Scientist: The target is the nitrite reductase small subunit NirD: MATLTKVAKTSDIPTGTGKVVEVGGKTVAVFNCEGTFYAIDNTCKHRGGPLGEGSLSETTVTCPWHGWEYDVKTGECAMDRSVKVQKFDVKVEGDDILVSL

The starting design is this minibinder: SRLDRIFELIAENPDRAIRLLERRAERVKAAAGGDEELEEEARSYKYQANKVKAYKKLLEAGDERKIRRFKRHTEEDPQAYELMENAVKVLLEQ

Predicted structure:
Amino acid sequence: MATLTKVAKTSDIPTGTGKVVEVGGKTVAVFNCEGTFYAIDNTCKHRGGPLGEGSLSETTVTCPWHGWEYDVKTGECAMDRSVKVQKFDVKVEGDDILVSL
Amino acid sequence: SRLDRIFELIAENPDRAIRLLERRAERVKAAAGGDEELEEEARSYKYQANKVKAYKKLLEAGDERKIRRFKRHTEEDPQAYELMENAVKVLLEQ
């Protein structure tokens, strides 16, 4: 059974930005795309760069290390469809952002 | 340092660097016709543009801690260093 974990307040993640959080020992990147929150594995598949510190444009995040792009909604790499990071469910309750692994 | 100069040049006109890199990526991709070396060259220009875009976004946000981490990783990772170095080479070409 999936457990929802509070990881941040909505005010902690301005729209167009992401935040790196820890959920059950896993490092997760949470993004705010104009009020809709998405969560993916923080670890870029290329060489482990921190996606939550990446630049977000609409729903595409660019890893700051080597420029790999991911769709934050699905975890898919834009430049290599065989590559994806895990997507996690996100729920917003009031001001709380909750993530389930 | 040499990397400081690279970051300075990019920061002076990041949009120009991005435009030049993306145009090169498009031109090489259009000419590739399935040639693997040309396909890889086009991807390299795209990754260079993406690295510059990431730096530009950090500058716009003004998050000095993230900027320092970005620069430190670029200094320590030869592939990351090469992306920024090559982006500057494209910016400086006539």
């Amino acid at each position: 059974m999936a457990t929802l974990t509070k990881v941040a307040k909505t005010s902690d993640i301005p729209t167009g930005t992401g935040k790196v959080v820890e959920v059950g020992g896993k490092t997760v990147a949470v993004f705010n795309c104009e009020g809709t929150f998405y969560a993916i594995d923080n670890t870029c598949k290329h060489r482990g760069g921190p996606l939550g510190e990446g630049s977000l444009s609409e729903t595409t995040v660019t890893c700051p290390w080597h420029g790999w792009e991911y769709d934050v909604k699905t975890g898919e790499c834009a430049m290599d469809r065989s590559v994806k990071v895990q997507k996690f469910d996100v729920k917003v309750e009031g001001d709380d952002i909750l993530v389930s692994l | 340092s040499r990397l400081d100069r690279i970051f300075e040049l990019i920061a002076e006109n990041p949009d120009r660097a991005i435009r030049l890199l993306e145009r090169r990526a498009e031109r090489v991709k259009a000419a590739a016709g399935g040639d693997e070396e040309l396909e890889e060259e086009a991807r390299s220009y795209k990754y260079q543009a993406n690295k510059v875009k990431a730096y530009k976004k950090l500058l716009e946000a003004g998050d000095e801690r993230k900027i320092r981490r970005f620069k430190r990783h670029t200094e320590e990772d030869p592939q990351a260093y090469e992306l920024m170095e090559n982006a500057v080479k494209v910016l400086l070409e006539q």

Colleague: The structures and binding effects, however plausible, are all computed rather than measured.

Scientist: How would you characterise the impact of the binder mutations N50L+A80L on the bound state?

Colleague: It is predicted to be destabilised, so the starting design remains the incumbent. Binder Asn50, on helix 3, lies against target Thr62, Gly67 and Glu69, hydrogen-bonding to Glu69 and the Gly67 backbone. Binder Ala80, on helix 5, just grazes target Trp65 and His66. The mutant has no reliable pose. Leucine's side chain cannot hydrogen-bond, but either mutation could be responsible.

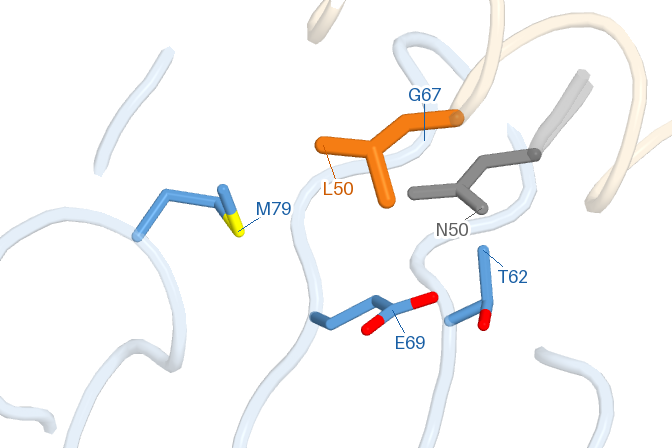
N50L beside target Thr62, Gly67, Glu69 and Met79, with the old side chain gray, the new one orange and target residues blue. The close-ups each come from a single predicted structure, whose polar contacts are dashed; the discussion ignores those that don't recur across predictions.

Scientist: Is the H73D mutant better, worse or a tie?

Colleague: Worse, by prediction. Binder His73, on helix 4, rests against target Trp65, and with aspartate the binder cannot be placed confidently. A short, charged side chain is probably a poor partner for an indole ring.

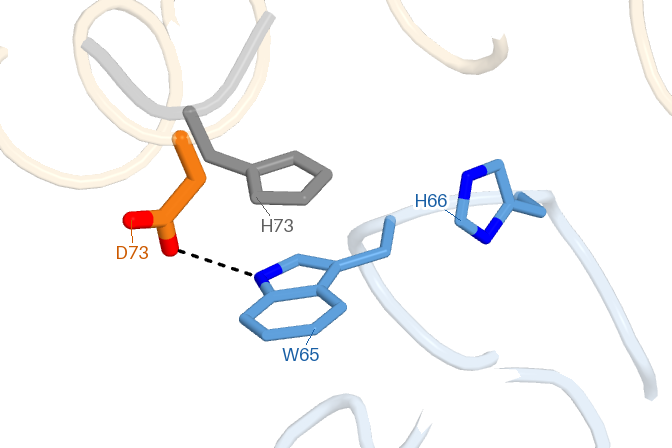
H73D with target Trp65 and His66.

Scientist: If H73E were made, would binding suffer?

Colleague: Yes, predicted binding suffers, and the pose is again uncertain. Glutamate reaches one carbon further than aspartate, so extra length apparently doesn't let a carboxylate replace histidine against target Trp65.

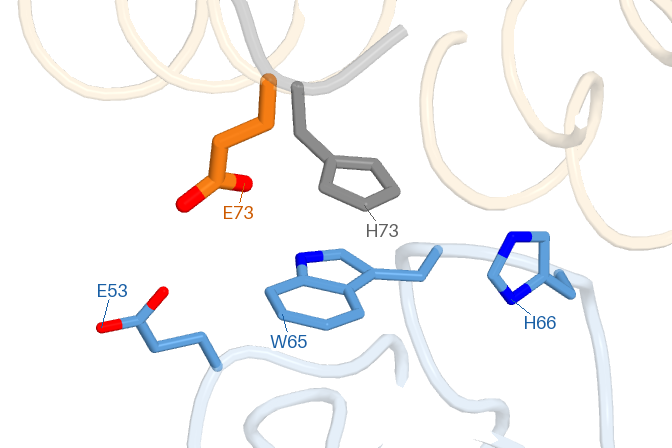
H73E with target Glu53, Trp65 and His66.

Scientist: Would you keep A54Y or drop it?

Colleague: Either way; predicted binding hardly shifts, so the incumbent stays. Binder Ala54, on helix 3, only brushes target Ser55 and Pro64. Tyrosine packs against both and target Gly54, and hydrogen-bonds to the target's Glu53 backbone. But binder Lys51 loses its bond to the Pro64 backbone, and binder Lys57 and Phe70 come away from Ser55 and Pro64 respectively. Gains and losses seem to cancel.

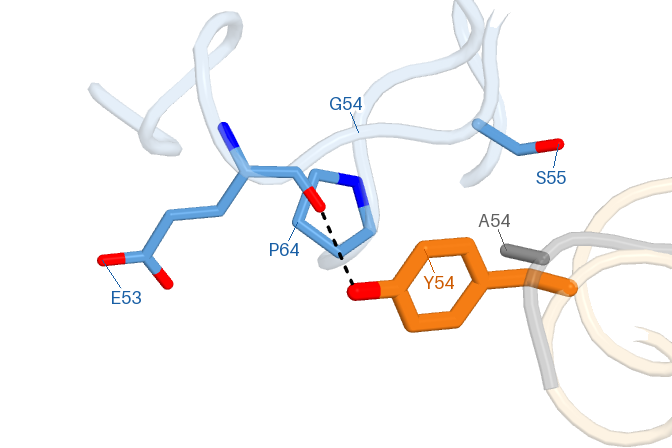
A54Y with target Glu53, Gly54, Ser55 and Pro64.

Scientist: Does K51F+D77N+A80N weaken or strengthen binding?

Colleague: It weakens predicted binding. Binder Lys51, on helix 3, hydrogen-bonds to the backbone of target Pro64 and Trp65 and leans on Trp65. Asp77, in a binder loop, hydrogen-bonds to target His66, with binder Ala80 close by. No dependable pose emerges. Disturbing those polar contacts may matter, but the three mutations can't be separated.

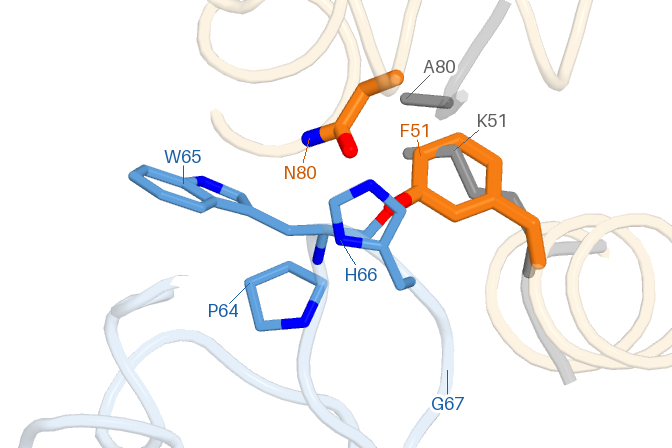
K51F+A80N with target Pro64, Trp65, His66 and Gly67.

Scientist: What does Q79E do to the bound state?

Colleague: The modelled complex is stabilised, and this mutant becomes the incumbent. Binder Gln79, on helix 5, scarcely reaches target His46, Arg47 and His66. Glutamate forms a salt bridge with Arg47 and settles against His66. The two side chains are nearly the same size, so the gain probably comes from placing a negative charge beside the arginine.

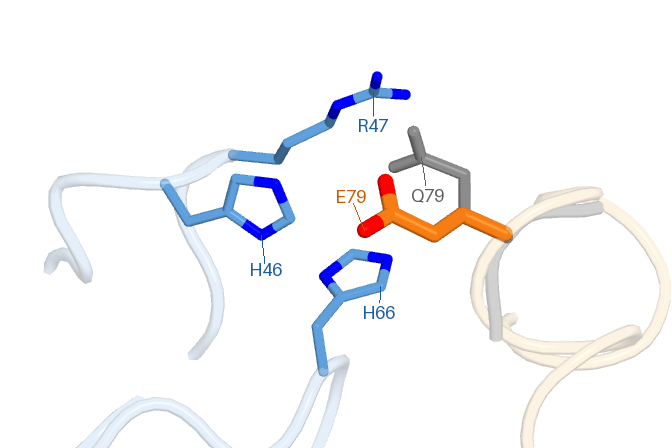
Q79E with target His46, Arg47 and His66.

Scientist: Tag K57E+F70A+E79H as better, worse or a tie.

Colleague: Far worse, as predicted binding goes. Binder Lys57, on helix 3, contacts target Ser55 and bonds to the target's Gly54 backbone. Binder Phe70, on helix 4, covers target Pro64, and binder Glu79 pairs with target Arg47. The mutant's placement is unresolved. Reversing a charge, removing a ring and giving up the salt bridge could each contribute.

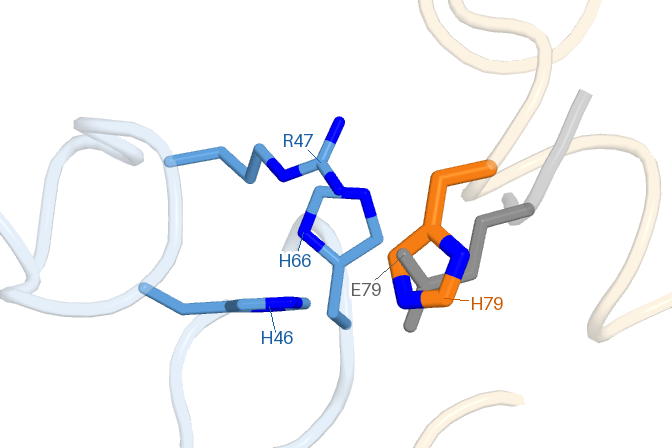
E79H with target His46, Arg47 and His66.

Scientist: Would binding suffer with D77N+A80L?

Colleague: Yes, the predicted loss is large, and no trustworthy pose remains. Asparagine removes the charge from binder Asp77, which bonds to target His66, while leucine adds bulk where binder Ala80 skims target Trp65 and His66. A weaker hydrogen bond and crowding are both plausible.

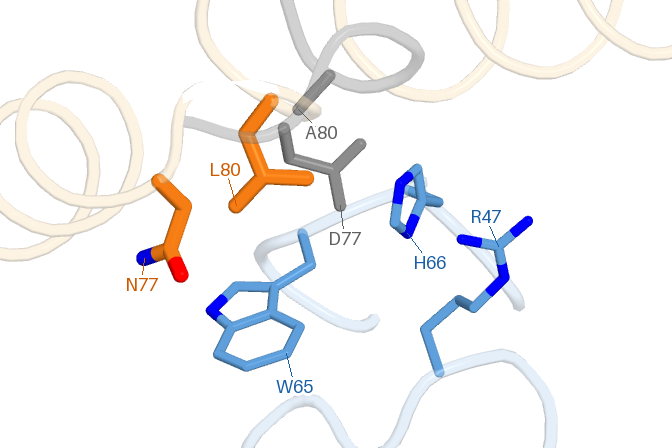
D77N+A80L with target Arg47, Trp65 and His66.

Scientist: Keep or drop D77Y+E79Y+L83V?

Colleague: Drop it; computed binding falls sharply. Binder Asp77, Glu79 and Leu83, the last on helix 5, all meet target His66. The mutant trades both acids for bulky rings, including the partner of target Arg47, and shortens the leucine. It can't be positioned reliably, perhaps because so much changes around that one histidine.

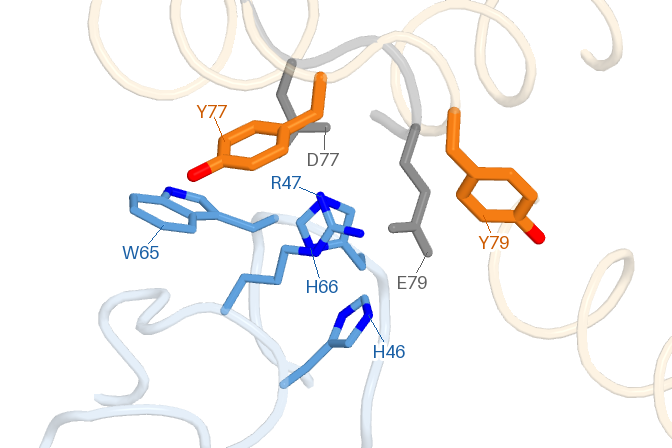
D77Y+E79Y laid onto the incumbent's pose, with target His46, Arg47, Trp65 and His66.

Scientist: Does F70R weaken or strengthen binding?

Colleague: It strengthens predicted binding and joins Q79E in the incumbent. Binder Phe70 sits against target Pro64; arginine keeps that contact and adds a salt bridge to target Glu53. Its long stem can apparently do the ring's packing while its charged tip reaches the acid.

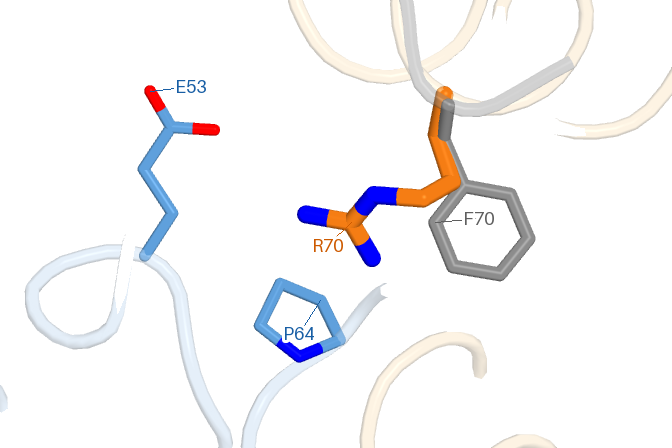
F70R with target Glu53 and Pro64.

Scientist: How does E79R affect the bound state?

Colleague: It is predicted to be strongly destabilised. Binder Glu79 lies against target His46 and His66 and pairs with target Arg47. With arginine there is no convincing pose, most likely because an attraction becomes a repulsion between positive charges.

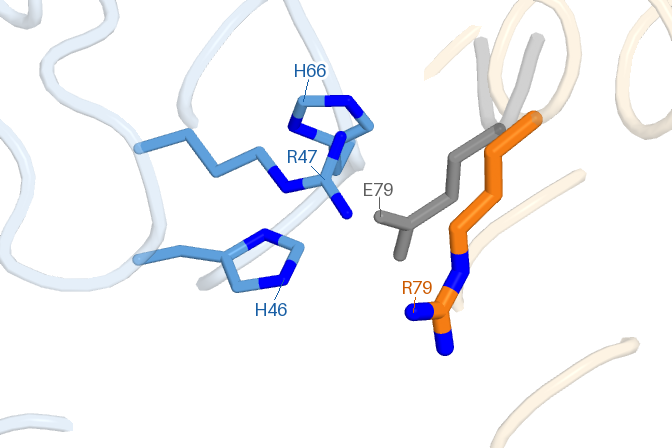
E79R laid onto the incumbent's pose, with target His46, Arg47 and His66.

Scientist: Better, worse or a tie for H73Y?

Colleague: Far worse in the predictions. The packing of binder His73 against target Trp65 gives way to an uncertain pose. Since both acids also lose here, and another aromatic ring doesn't suffice, histidine's particular size and polarity may be what fits.

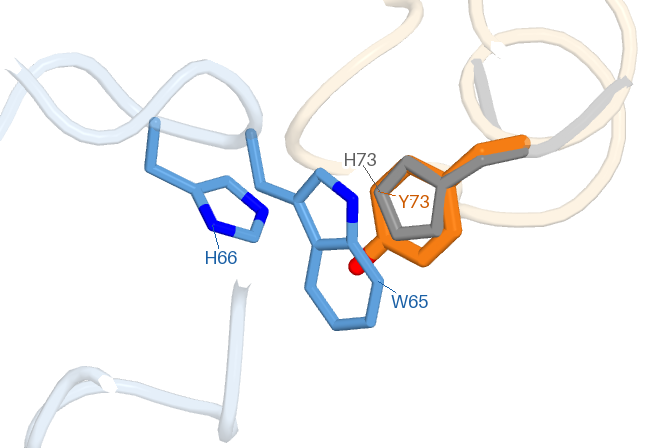
H73Y with target Trp65 and His66.

Scientist: If A80T+L83V were made, would binding suffer?

Colleague: Yes, modelled binding suffers badly. Binder Leu83 presses on target His66, with binder Ala80 at the edge of contact, and the mutant finds no clear placement. Valine has less reach than leucine, and both new residues branch at the beta carbon, which helices tend to disfavor. Either effect could be at work.

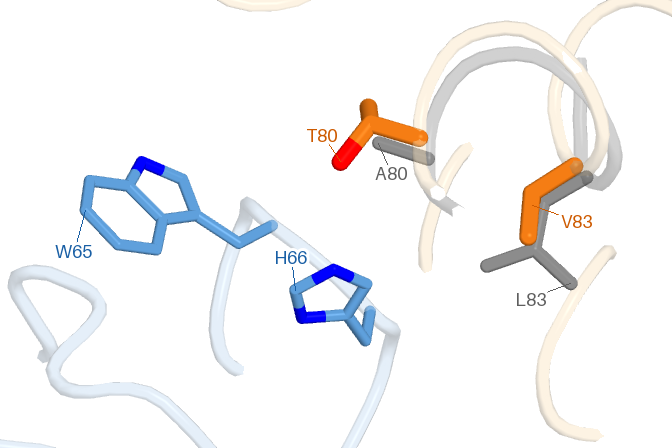
A80T+L83V laid onto the incumbent's pose, with target Trp65 and His66.

Scientist: Would you keep R43L+Y47L+R70F or drop it?

Colleague: Keep it; predicted binding improves, and all three enter the incumbent. On binder helix 3, Arg43 has no steady target contact, while Leu43 just reaches target Met79. Binder Leu47 covers target Gly67, Trp68 and Met79, as tyrosine does. Restoring binder Phe70 retains the contact with target Pro64 but gives up the bridge to target Glu53. Elsewhere, binder Lys57 gains a bond to the target's Leu56 backbone, and binder Ala54 eases off Pro64.

Because arginine beats phenylalanine at 70 as a lone change, the leucines probably supply the gain, perhaps by suiting that nonpolar patch. The contacts don't say which matters more.

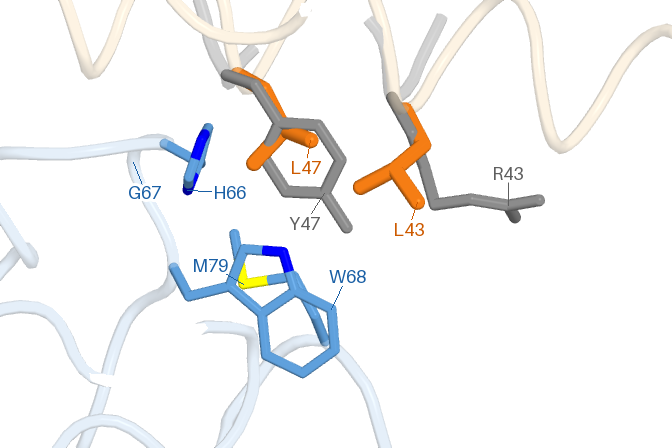
R43L+Y47L with target His66, Gly67, Trp68 and Met79.

Scientist: Is binding weaker or stronger with A80D?

Colleague: Weaker, by prediction. Like alanine, aspartate only grazes target Trp65 and His66. Binder Leu43 and Lys51 gain packing against target Trp68 and His66 respectively, while binder Lys57 and Phe70 lose theirs against target Ser55 and Pro64. The larger side chain may nudge the binder into a less favorable seating.

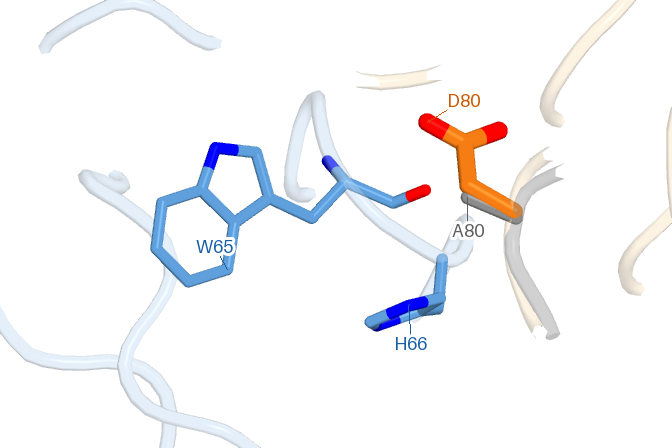
A80D with target Trp65 and His66.

Scientist: And the impact of A80N on the bound state?

Colleague: A large predicted destabilisation. Binder Asn80 makes a hydrogen bond to the target's Trp65 backbone that alanine lacks, yet the same contacts shift elsewhere as with aspartate. An added bond needn't be a net gain, and this position probably needs to stay small. The contacts don't explain why asparagine costs more.

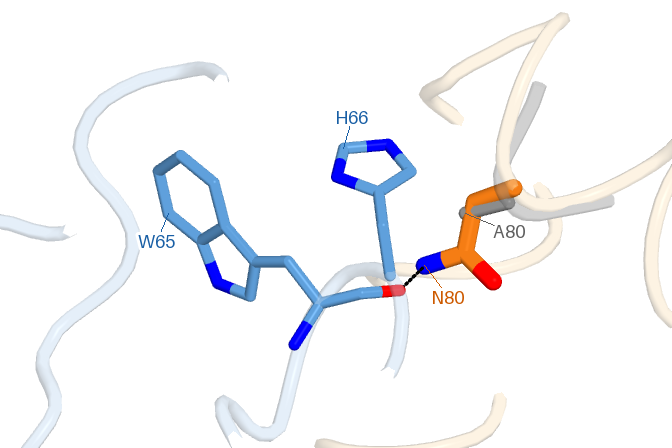
A80N with target Trp65 and His66.

Scientist: How would you tag A54V+K57D: better, worse or a tie?

Colleague: Better in the predictions, making it the incumbent. Where binder Ala54 makes only glancing contact, valine packs against target Thr62 and Pro64. Binder Asp57 stays against target Ser55 and hydrogen-bonds to it, replacing lysine's bond to the target's Leu56 backbone. Valine plausibly fills a small gap, and a carboxylate suits a serine, but neither mutation can be credited alone.

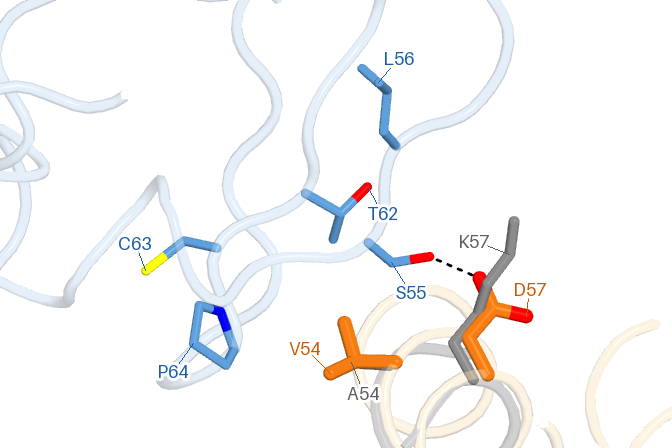
A54V+K57D with target Ser55, Leu56, Thr62, Cys63 and Pro64.

Scientist: Would binding suffer under H73W+D77N?

Colleague: Yes, it is expected to. Binder His73 rests on target Trp65 alone, whereas tryptophan also spreads over target Pro50, Glu53 and Pro64. However, binder Asn77 lacks aspartate's hydrogen bond to target His66, and binder Glu79 loses both a hydrogen bond to target His46 and its packing against His66. The broader contact apparently fails to repay those losses.

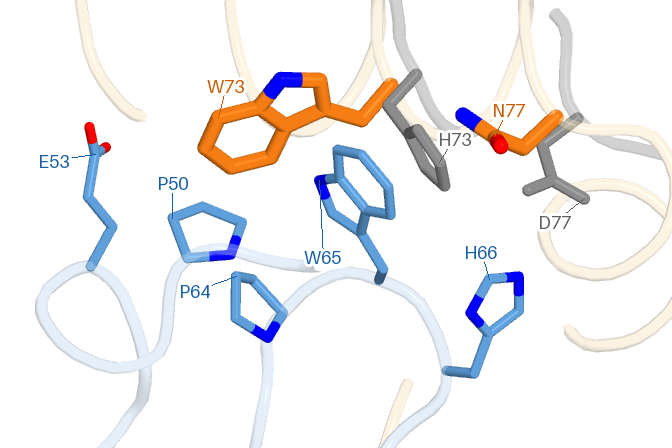
H73W+D77N with target Pro50, Glu53, Pro64, Trp65 and His66.

Scientist: Keep or drop K51Y?

Colleague: Either way; computed binding is about the same, so the incumbent retains lysine. Binder Lys51 bonds to the backbone of target Pro64 and Trp65, while tyrosine instead lies against target Trp65 and His66. Binder His73 gains a bond to the Trp65 backbone and binder Asp77 packs against His66, but binder Phe70 leaves Pro64. It looks like an even trade.

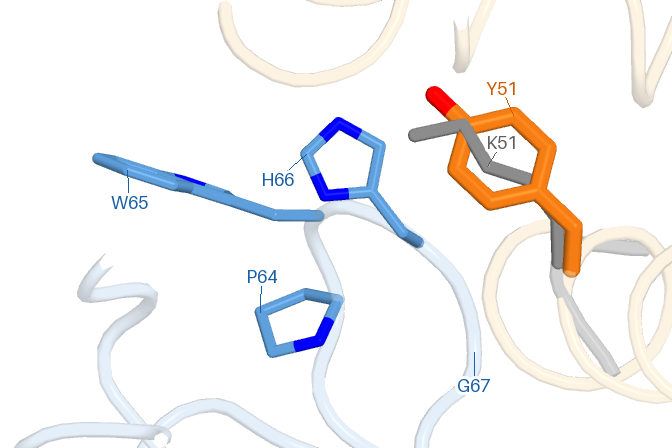
K51Y with target Pro64, Trp65, His66 and Gly67.

Scientist: Which design comes out best overall?

Colleague: The one carrying R43L+Y47L+A54V+K57D+Q79E. It is predicted to bind far better than the start, with a confidently modelled interface. Its sequence is: SRLDRIFELIAENPDRAIRLLERRAERVKAAAGGDEELEEEALSYKLQANKVKVYKDLLEAGDERKIRRFKRHTEEDPEAYELMENAVKVLLEQ

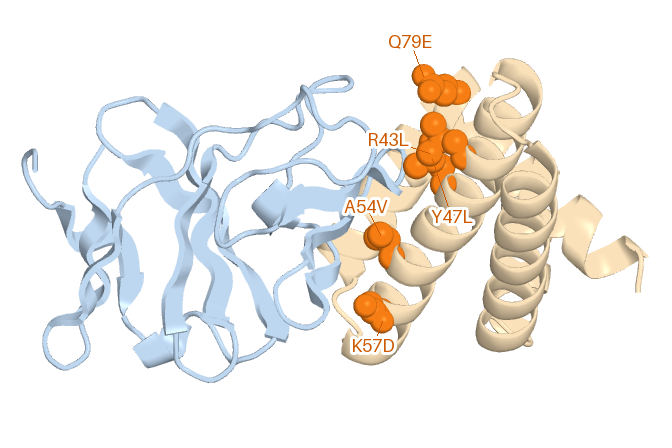
The whole final complex, with the target pale blue, the binder pale orange and side chains that differ from the start as orange spheres.

Scientist: So what does this target want from a binder?

Colleague: The predictions favor surrounding the target's Pro64, Trp65 and His66 loop. On the binder, that means histidine at 73 against Trp65, with aspartate at 77 and leucine at 83 against His66, although those two are only ever changed alongside other positions. Glutamate at binder position 79, facing target Arg47, is the clearest charge preference. Target Glu53 pairs with binder Arg69, and arginine at 70 also helps, though the best design has phenylalanine there.

Along binder helix 3, they favor modest nonpolar side chains: Leu43 and Leu47 near target Met79, and Val54 against target Thr62 and Pro64. Hydrogen bonds come from binder Asn50 to target Gly67 and Glu69, and from binder Asp57 to target Ser55. Position 51 accepts lysine or tyrosine.

They disfavor positive charge at 79, acids or larger rings at 73, and outgrowing alanine at 80. Any added contact has to be weighed against the ones it displaces.